# Antibody substitutions against a Companilactobacillus WYL domain-containing protein

A lysine flanked by a leucine and another lysine marked the site on this target, a WYL domain-containing protein from Companilactobacillus. Its strand lay against an antibody Fv, whose heavy chain (HC) and light chain (LC) are each numbered sequentially. All structures and outcomes here were computed, and remain plausible predictions that no measurement has verified.

Target sequence: MQKIQNDYEKNYHDIKFECTLTKLGVELFYKNNYPNMYLKKVNKVYYLYGGYNQEEFDYMVQYLITLGNNVKINYPQELKDAYLAELKRIIAQY

Starting Fv: VH: EVQLVESGGGLIQPGGSLRLSCAASGLSSGYLISSWVRQAPGKGLEWVSVLFLEGKTLYAGSVKGRFTISRDNSKNTLYLQMNSLRAEDTAVYYCAREILDPRMDVWGQGTTVTVSS VL: DIQMTQSPSSLSASVGDRVTITCRASQSVDNYLNWYQQKPGKAPKLLIYAASRLQSGVPSRFSGSGSGTDFTLTISSLQPEDFATYYCQQDIYLDDMTFGPGTKVDIK

Co-folded model of the target and the binder:
């Protein structure tokens, strides 16, 4: 029972992602962060690591949009593609 | 559940090379970060190297330039290629992985490397 | 580089005692602080992550507190299986992931 529940919780956010953040992106993350997102620093560069499931996909895209030019999505490609498509739709309003 | 098994340790002379392997199995084989950590006899834990899901690698200063971390996704196996071995590299080498964040929540049982003349 | 220290380096305690171990980082690690338990001849086992969150399957007598540079691991009522060495580790600076030197808890 506990082993099965533990494995479920670890795999609930099974789609892994990585983003690079600017310093302002870090400040924005601290103001409005989500579970399963973890800020890390490597060689003076800030990264946002974490996981999501497919039900969270659209929400993830909208969250990343709120970071504006302070986020660069490194993977997965599906998330990057959806983010870029949303930016295209935003641009099209003007 | 994820299980990690290290192999490839042994006795080697200074200047020699060894390749350690860490085979993963279990219900969830996903990972975000894979690490090698070592422990010299009677000493504490020392981080050695880390490999990220996207392929980025980092090394402790004491092993940089001599050790190379890599993986074979088709075999679900992490490697540590150790070259130019020194006596101070003598330790038990553990592999560790995490699935969601970079904490080391799954560890192998370790493989022993002894470097002596 | 981040230096991690632990206090005490060792202690002796009796079953039922409350045990407190401290860890200090040379610069802020926010709440990115983990605690591991290691018994002789065994791999380390994760107890606490994010300074205060209990890993699944770890008994509730273990607790963690602190943020920034000063952290504490507490065992509320020491059990025979808790005699081990305890390590802290920061994991926000991934190119400098550092373990503390360890605290050995022996039976009195």
């Amino acid at each position: 029972m506990q082993k099965i529940q533990n494995d479920y919780e670890k795999n609930y956010h099974d789609i892994k992602f990585e983003c690079t953040l600017t310093k302002l992106g870090v400040e924005l993350f601290y103001k409005n962060n989500y579970p399963n997102m973890y800020l890390k620093k490597v060689n003076k560069v800030y990264y946002l690591y974490g996981g999501y499931n497919q039900e969270e996909f659209d929400y993830m895209v909208q969250y990343l949009i709120t970071l504006g030019n302070n986020v660069k999505i490194n993977y997965p490609q599906e998330l990057k593609d959806a983010y870029l498509a949303e930016l295209k739709r935003i641009i099209a309003q003007y | 559940e994820v299980q990690l098994v290290e192999s490839g340790g042994g006795l080697i002379q200074p200047g020699g090379s060894l390749r350690l392997s860490c085979a993963a199995s279990g219900l969830s084989s996903g990972y975000l970060i894979s690490s090698w950590v070592r422990q010299a006899p009677g000493k504490g834990l020392e981080w050695v190297s880390v490999l990220f899901l996207e392929g980025k690698t980092l090394y402790a200063g004491s092993v940089k330039g001599r050790f190379t971390i890599s993986r074979d996704n088709s075999k679900n196996t992490l490697y540590l290629q150790m070259n130019s071995l020194r006596a101070e590299d003598t330790a038990v080498y553990y592999c560790a992985r995490e699935i969601l964040d970079p904490r080391m929540d799954v560890w192998g049982q370790g493989t022993t490397v002894t470097v002596s003349s | 580089d981040i230096q991690m220290t632990q206090s005490p380096s060792s202690l002796s305690a009796s079953v039922g005692d409350r045990v407190t171990i401290t860890c200090r980082a040379s610069q802020s690690v926010d709440n990115y602080l983990n605690w591991y338990q290691q018994k002789p001849g065994k791999a380390p086992k994760l107890l606490i992550y994010a300074a205060s969150r209990l890993q699944s399957g770890v008994p509730s007598r273990f607790s963690g507190s602190g943020s920034g540079t000063d952290f504490t691991l507490t065992i509320s009522s020491l059990q025979p299986e808790d005699f081990a060495t305890y390590y802290c580790q920061q994991d926000i600076y991934l190119d400098d992931m550092t373990f503390g030197p360890g605290t050995k808890v022996d039976i009195k």

## LC D91T

In CDR-L3, LC D91 formed a salt bridge and a backbone hydrogen bond with that lysine, target K40. With threonine, predicted affinity decreased sharply. The Fv could not be placed reliably, but loss of the charge pair was a likely cause.

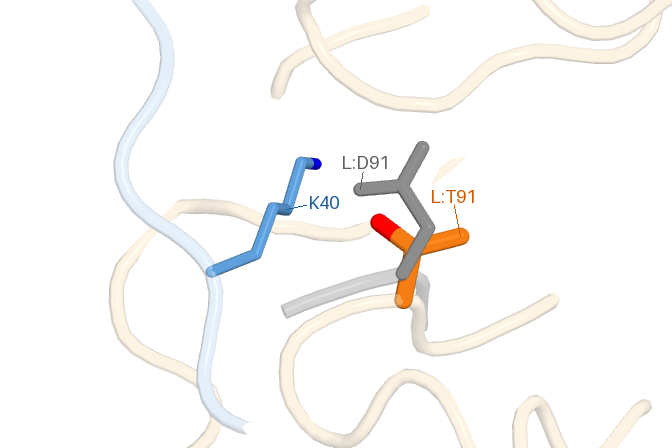
LC D91T beside target K40, with the old side chain gray, the new one orange and the target blue. Each close-up shows one of several predicted models, with close polar atoms joined by dashes; the text counts only contacts that most of the models share.

## LC D95Y

LC D95, further along the loop, touched target V42 and hydrogen-bonded to the backbone of target N43. The tyrosine design was expected to be a much weaker binder. Its binding geometry was uncertain; the ring may have been too bulky here.

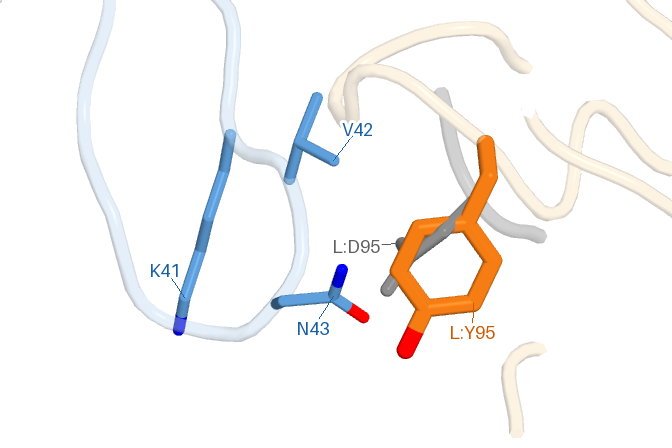
LC D95Y overlaid on the parent pose near target K41, V42 and N43.

## LC D91N

Asparagine replaced the LC aspartate paired with target K40, keeping its approximate shape. This was expected to hurt badly, and no dependable complex emerged. Together with threonine, it suggested that polarity could not stand in for negative charge.

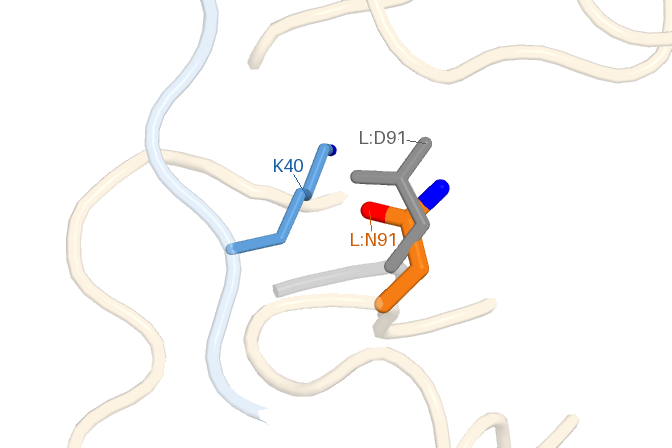
LC D91N overlaid on the parent pose beside target K40.

## LC I92F

LC I92 in CDR-L3 shared a backbone-to-backbone hydrogen bond with target K41. Phenylalanine increased predicted affinity greatly and entered the parent sequence. The bond persisted, and the ring lay across target L39, K40 and K41, probably burying more of the strand. The pose shifted, bringing LC L94 against target V42 and breaking the salt bridge between HC D105 and target K10.

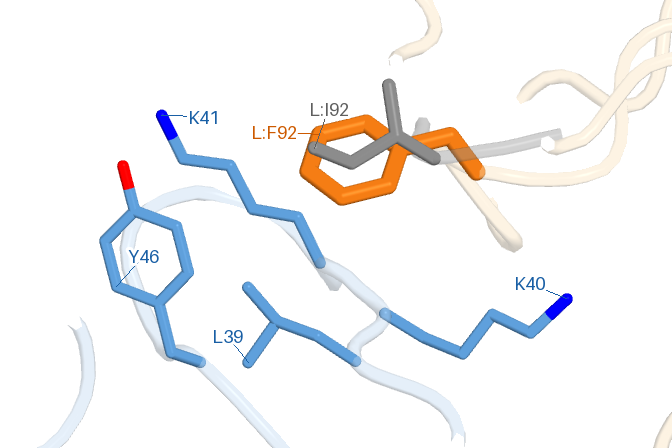
LC I92F with target L39, K40, K41 and Y46.

## HC E54S

HC E54 in CDR-H2 rested against target Y75. The serine design was expected to be a stronger binder and became the parent sequence. Serine kept that contact, while HC E98 gained a salt bridge to target K16 and LC D95 lost its bond to target N43. Removing an acid near target E18, its neighbor in the starting complex, may have eased repulsion.

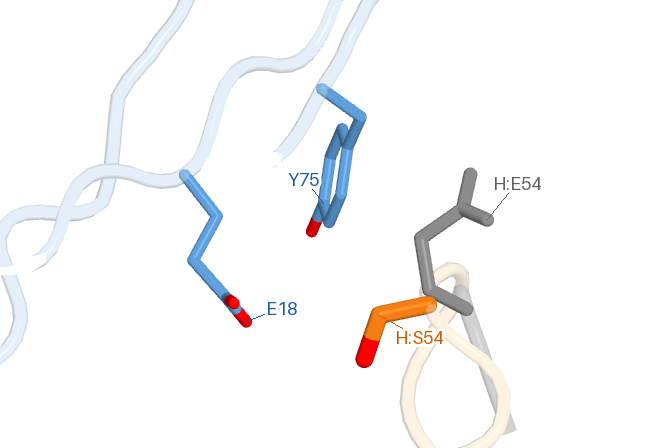
HC E54S near target E18 and Y75.

## LC R53Y

From CDR-L2, LC R53 hydrogen-bonded to the backbone of target P35. Predicted affinity decreased with tyrosine. The ring met target Q5 instead, apparently a poor exchange for the bond made by a long, flexible donor.

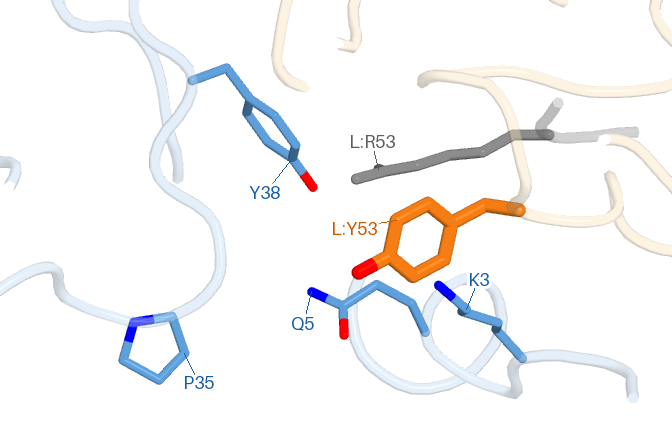
LC R53Y with target Q5, P35 and Y38.

## LC Y49R

The framework residue LC Y49 only grazed target Y38. Arginine was expected to hurt considerably. It placed a positive charge near target K40, suggesting repulsion, and HC E98 and I99 lost their bonds to target K16.

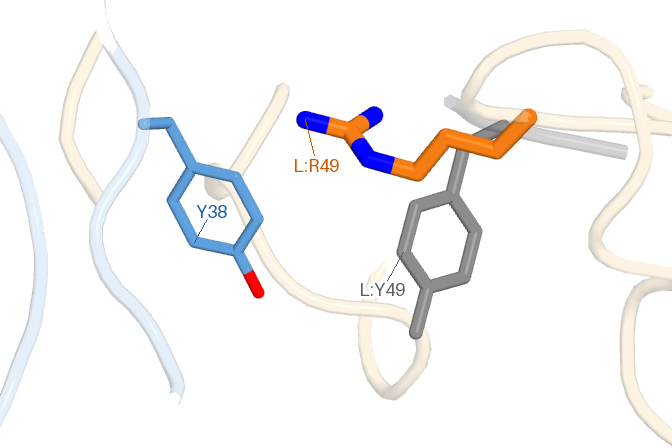
LC Y49R beside target Y38.

## HC L100V

HC L100 in CDR-H3 nestled against target N36, Y38, G50 and G51. Shortening it to valine brought a large decrease in predicted affinity. Valine touched target K16 and G50, and the salt bridge from HC E98 to target K16 disappeared. Leucine's reach was probably needed to fill this patch.

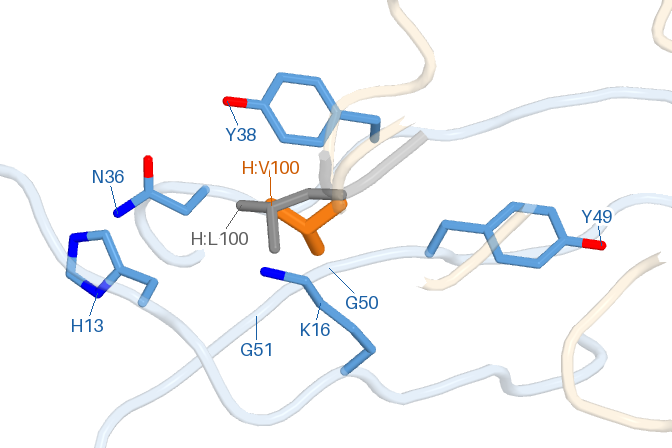
HC L100V among target K16, N36, Y38, G50 and G51.

## HC D101R

The adjacent HC D101 contacted target Y38 and formed a salt bridge with target K40. Reversing its charge was expected to give a far weaker binder. The resulting contacts were too uncertain to read, though arginine would plausibly repel the lysine.

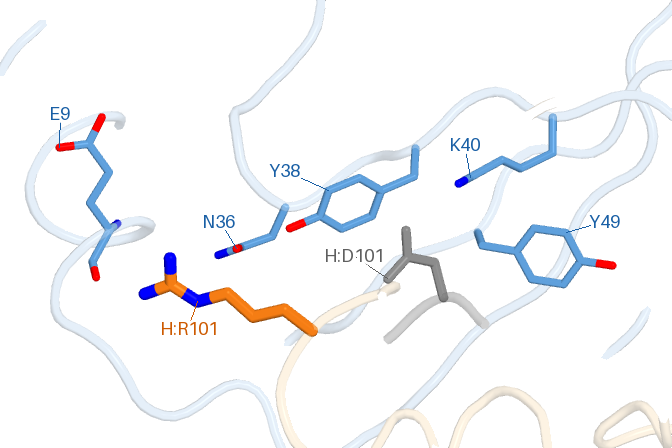
HC D101R overlaid on the parent pose near target Y38, K40 and Y49.

## LC F92L

Leucine replaced the LC F92 ring that covered target L39, K40 and K41. Predicted affinity decreased steeply. Leucine kept the backbone bond but touched only target K41. Since isoleucine had also fared poorly against phenylalanine, a broad aromatic face seemed to matter more than hydrophobicity alone.

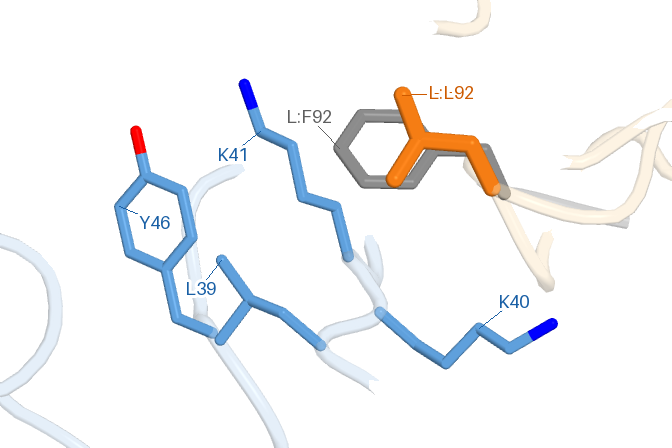
LC F92L with target L39, K40, K41 and Y46.

## HC Y31F

HC Y31 in CDR-H1 made only glancing contact with target Y12. Removing its hydroxyl was expected to hurt severely. Phenylalanine found no lasting partner, the pose shifted, and HC L100 left target Y38 and G50. The tyrosine's own faint contact did not explain so large an effect.

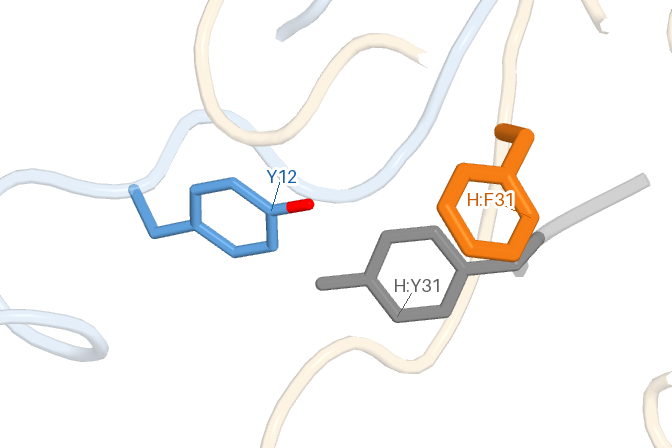
HC Y31F beside target Y12.

## LC L94E

LC L94 in CDR-L3 sat among target K40, V42 and Y49, with its backbone bonded to that of target K41. The glutamate design was expected to bind far more weakly. No trustworthy arrangement was found. Burying a charge in this largely nonpolar spot was probably costly, even beside a lysine.

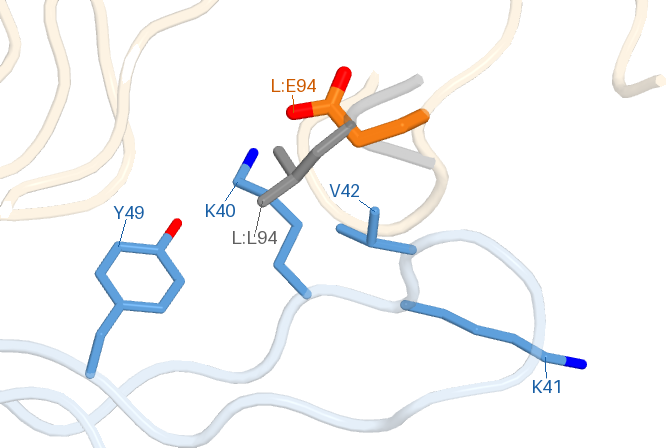
LC L94E overlaid on the parent pose among target K40, K41, V42 and Y49.

## HC L53Y

HC L53 in CDR-H2 leaned on target Y75. Substituting tyrosine decreased predicted affinity. The local contact survived, but LC R53 lost its bond to target P35 and LC D95 left target V42, so the larger ring may have disturbed the fit indirectly.

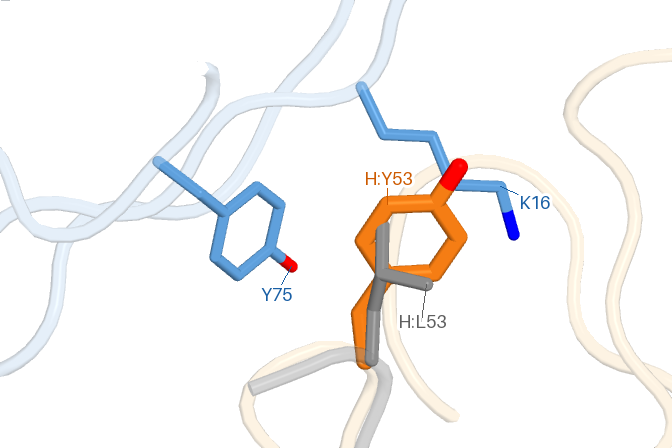
HC L53Y near target K16 and Y75.

## HC S29R

HC S29 in CDR-H1 brushed target Y12. Arginine left predicted affinity essentially unchanged and was not carried forward. It formed a salt bridge with target D14, whose benefit was perhaps offset by the cost of desolvating and ordering a long side chain.

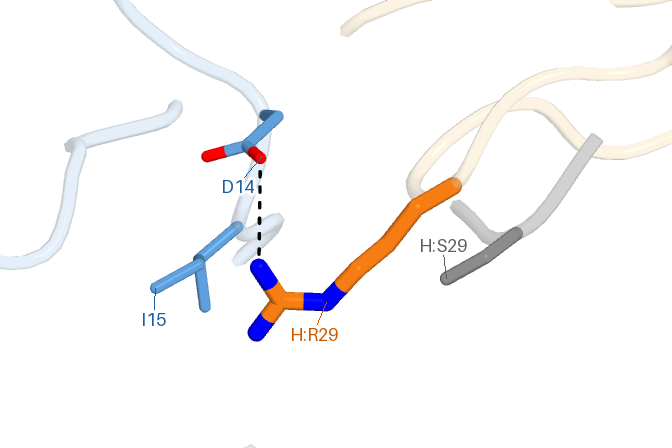
HC S29R near target D14 and I15.

## HC D101M

Methionine replaced the HC aspartate that touched target Y38 and paired with target K40. A much weaker binder was predicted. Methionine still lay against both residues but made no salt bridge, and HC E98 lost its own to target K16. As with arginine, the missing negative charge was the likely problem.

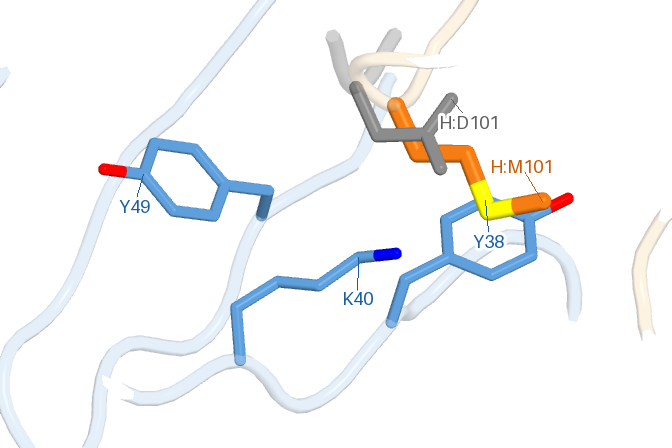
HC D101M with target Y38, K40 and Y49.

## HC K56Y

HC K56 in CDR-H2 formed a salt bridge with target E18, lay along target Y47 and hydrogen-bonded to target Y49. With tyrosine, predicted affinity decreased greatly. The ring merely skimmed target V42 and Y47, apparently unable to replace the bonds of the lysine's charged tip.

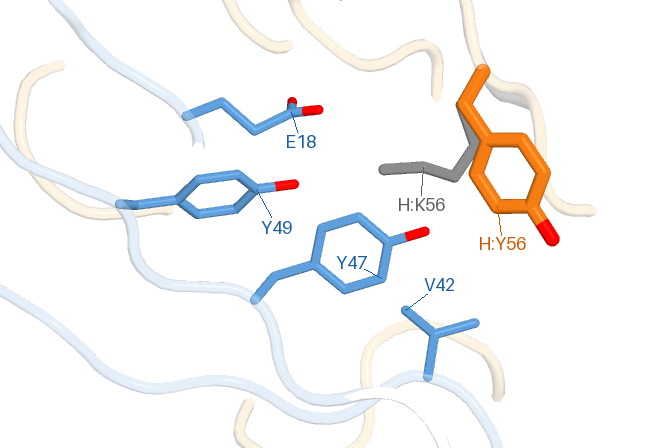
HC K56Y among target E18, V42, Y47 and Y49.

## HC F52L

HC F52 in CDR-H2 pressed against target Y49. Leucine was expected to help, and it joined the parent sequence. It contacted target Y47, which HC K56 vacated, while HC L53 reached target K16 and F17 and HC G30 gained a backbone hydrogen bond to target K16. The smaller side chain may have let these loops settle closer.

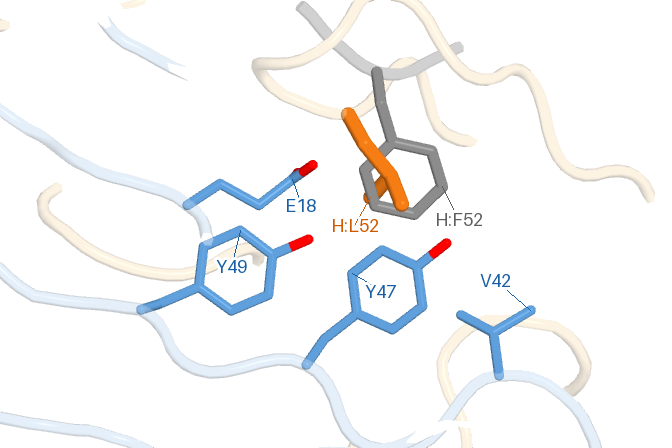
HC F52L among target E18, V42, Y47 and Y49.

## LC I92F, HC E54S and HC F52L together

The best design combined these substitutions. Its complex was modelled with confidence, and it was expected to be a much stronger binder than the starting Fv.

Final Fv: VH: EVQLVESGGGLIQPGGSLRLSCAASGLSSGYLISSWVRQAPGKGLEWVSVLLLSGKTLYAGSVKGRFTISRDNSKNTLYLQMNSLRAEDTAVYYCAREILDPRMDVWGQGTTVTVSS VL: DIQMTQSPSSLSASVGDRVTITCRASQSVDNYLNWYQQKPGKAPKLLIYAASRLQSGVPSRFSGSGSGTDFTLTISSLQPEDFATYYCQQDFYLDDMTFGPGTKVDIK

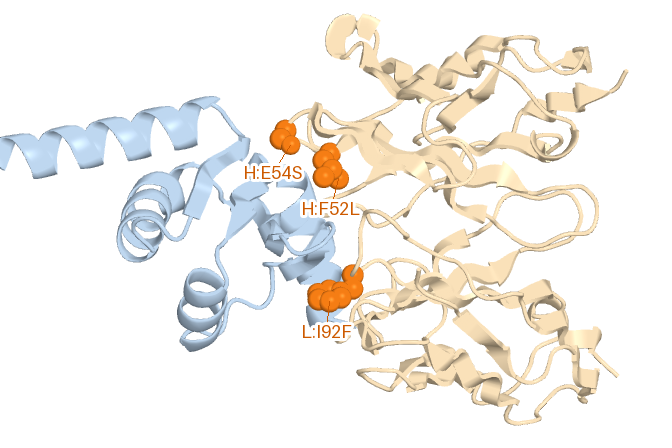
The whole final complex, with the target pale blue, the binder pale orange and the substituted side chains as orange spheres.

## What the target wanted from a binder

The predictions favored an interface centered on target K40, with aspartates at LC 91 and HC 101 to meet its charge. Around it, they favored an aromatic ring at LC 92, leucine at LC 94 and HC 100, and CDR-L3 backbone pairing with target K41. In CDR-H2, leucine was preferred to the aromatic residues compared at HC 52 and 53, and small, neutral serine to glutamate at HC 54. Long, basic donors suited HC 56 and LC 53.

The predictions argued against removing either acid paired with target K40, adding positive charge near it, or putting an acid at LC 94. They also disfavored tyrosine at LC 95 and loss of the hydroxyl at HC 31. Faint contact did not make a position safe to change, and an extra salt bridge to target D14 brought no clear gain in predicted affinity.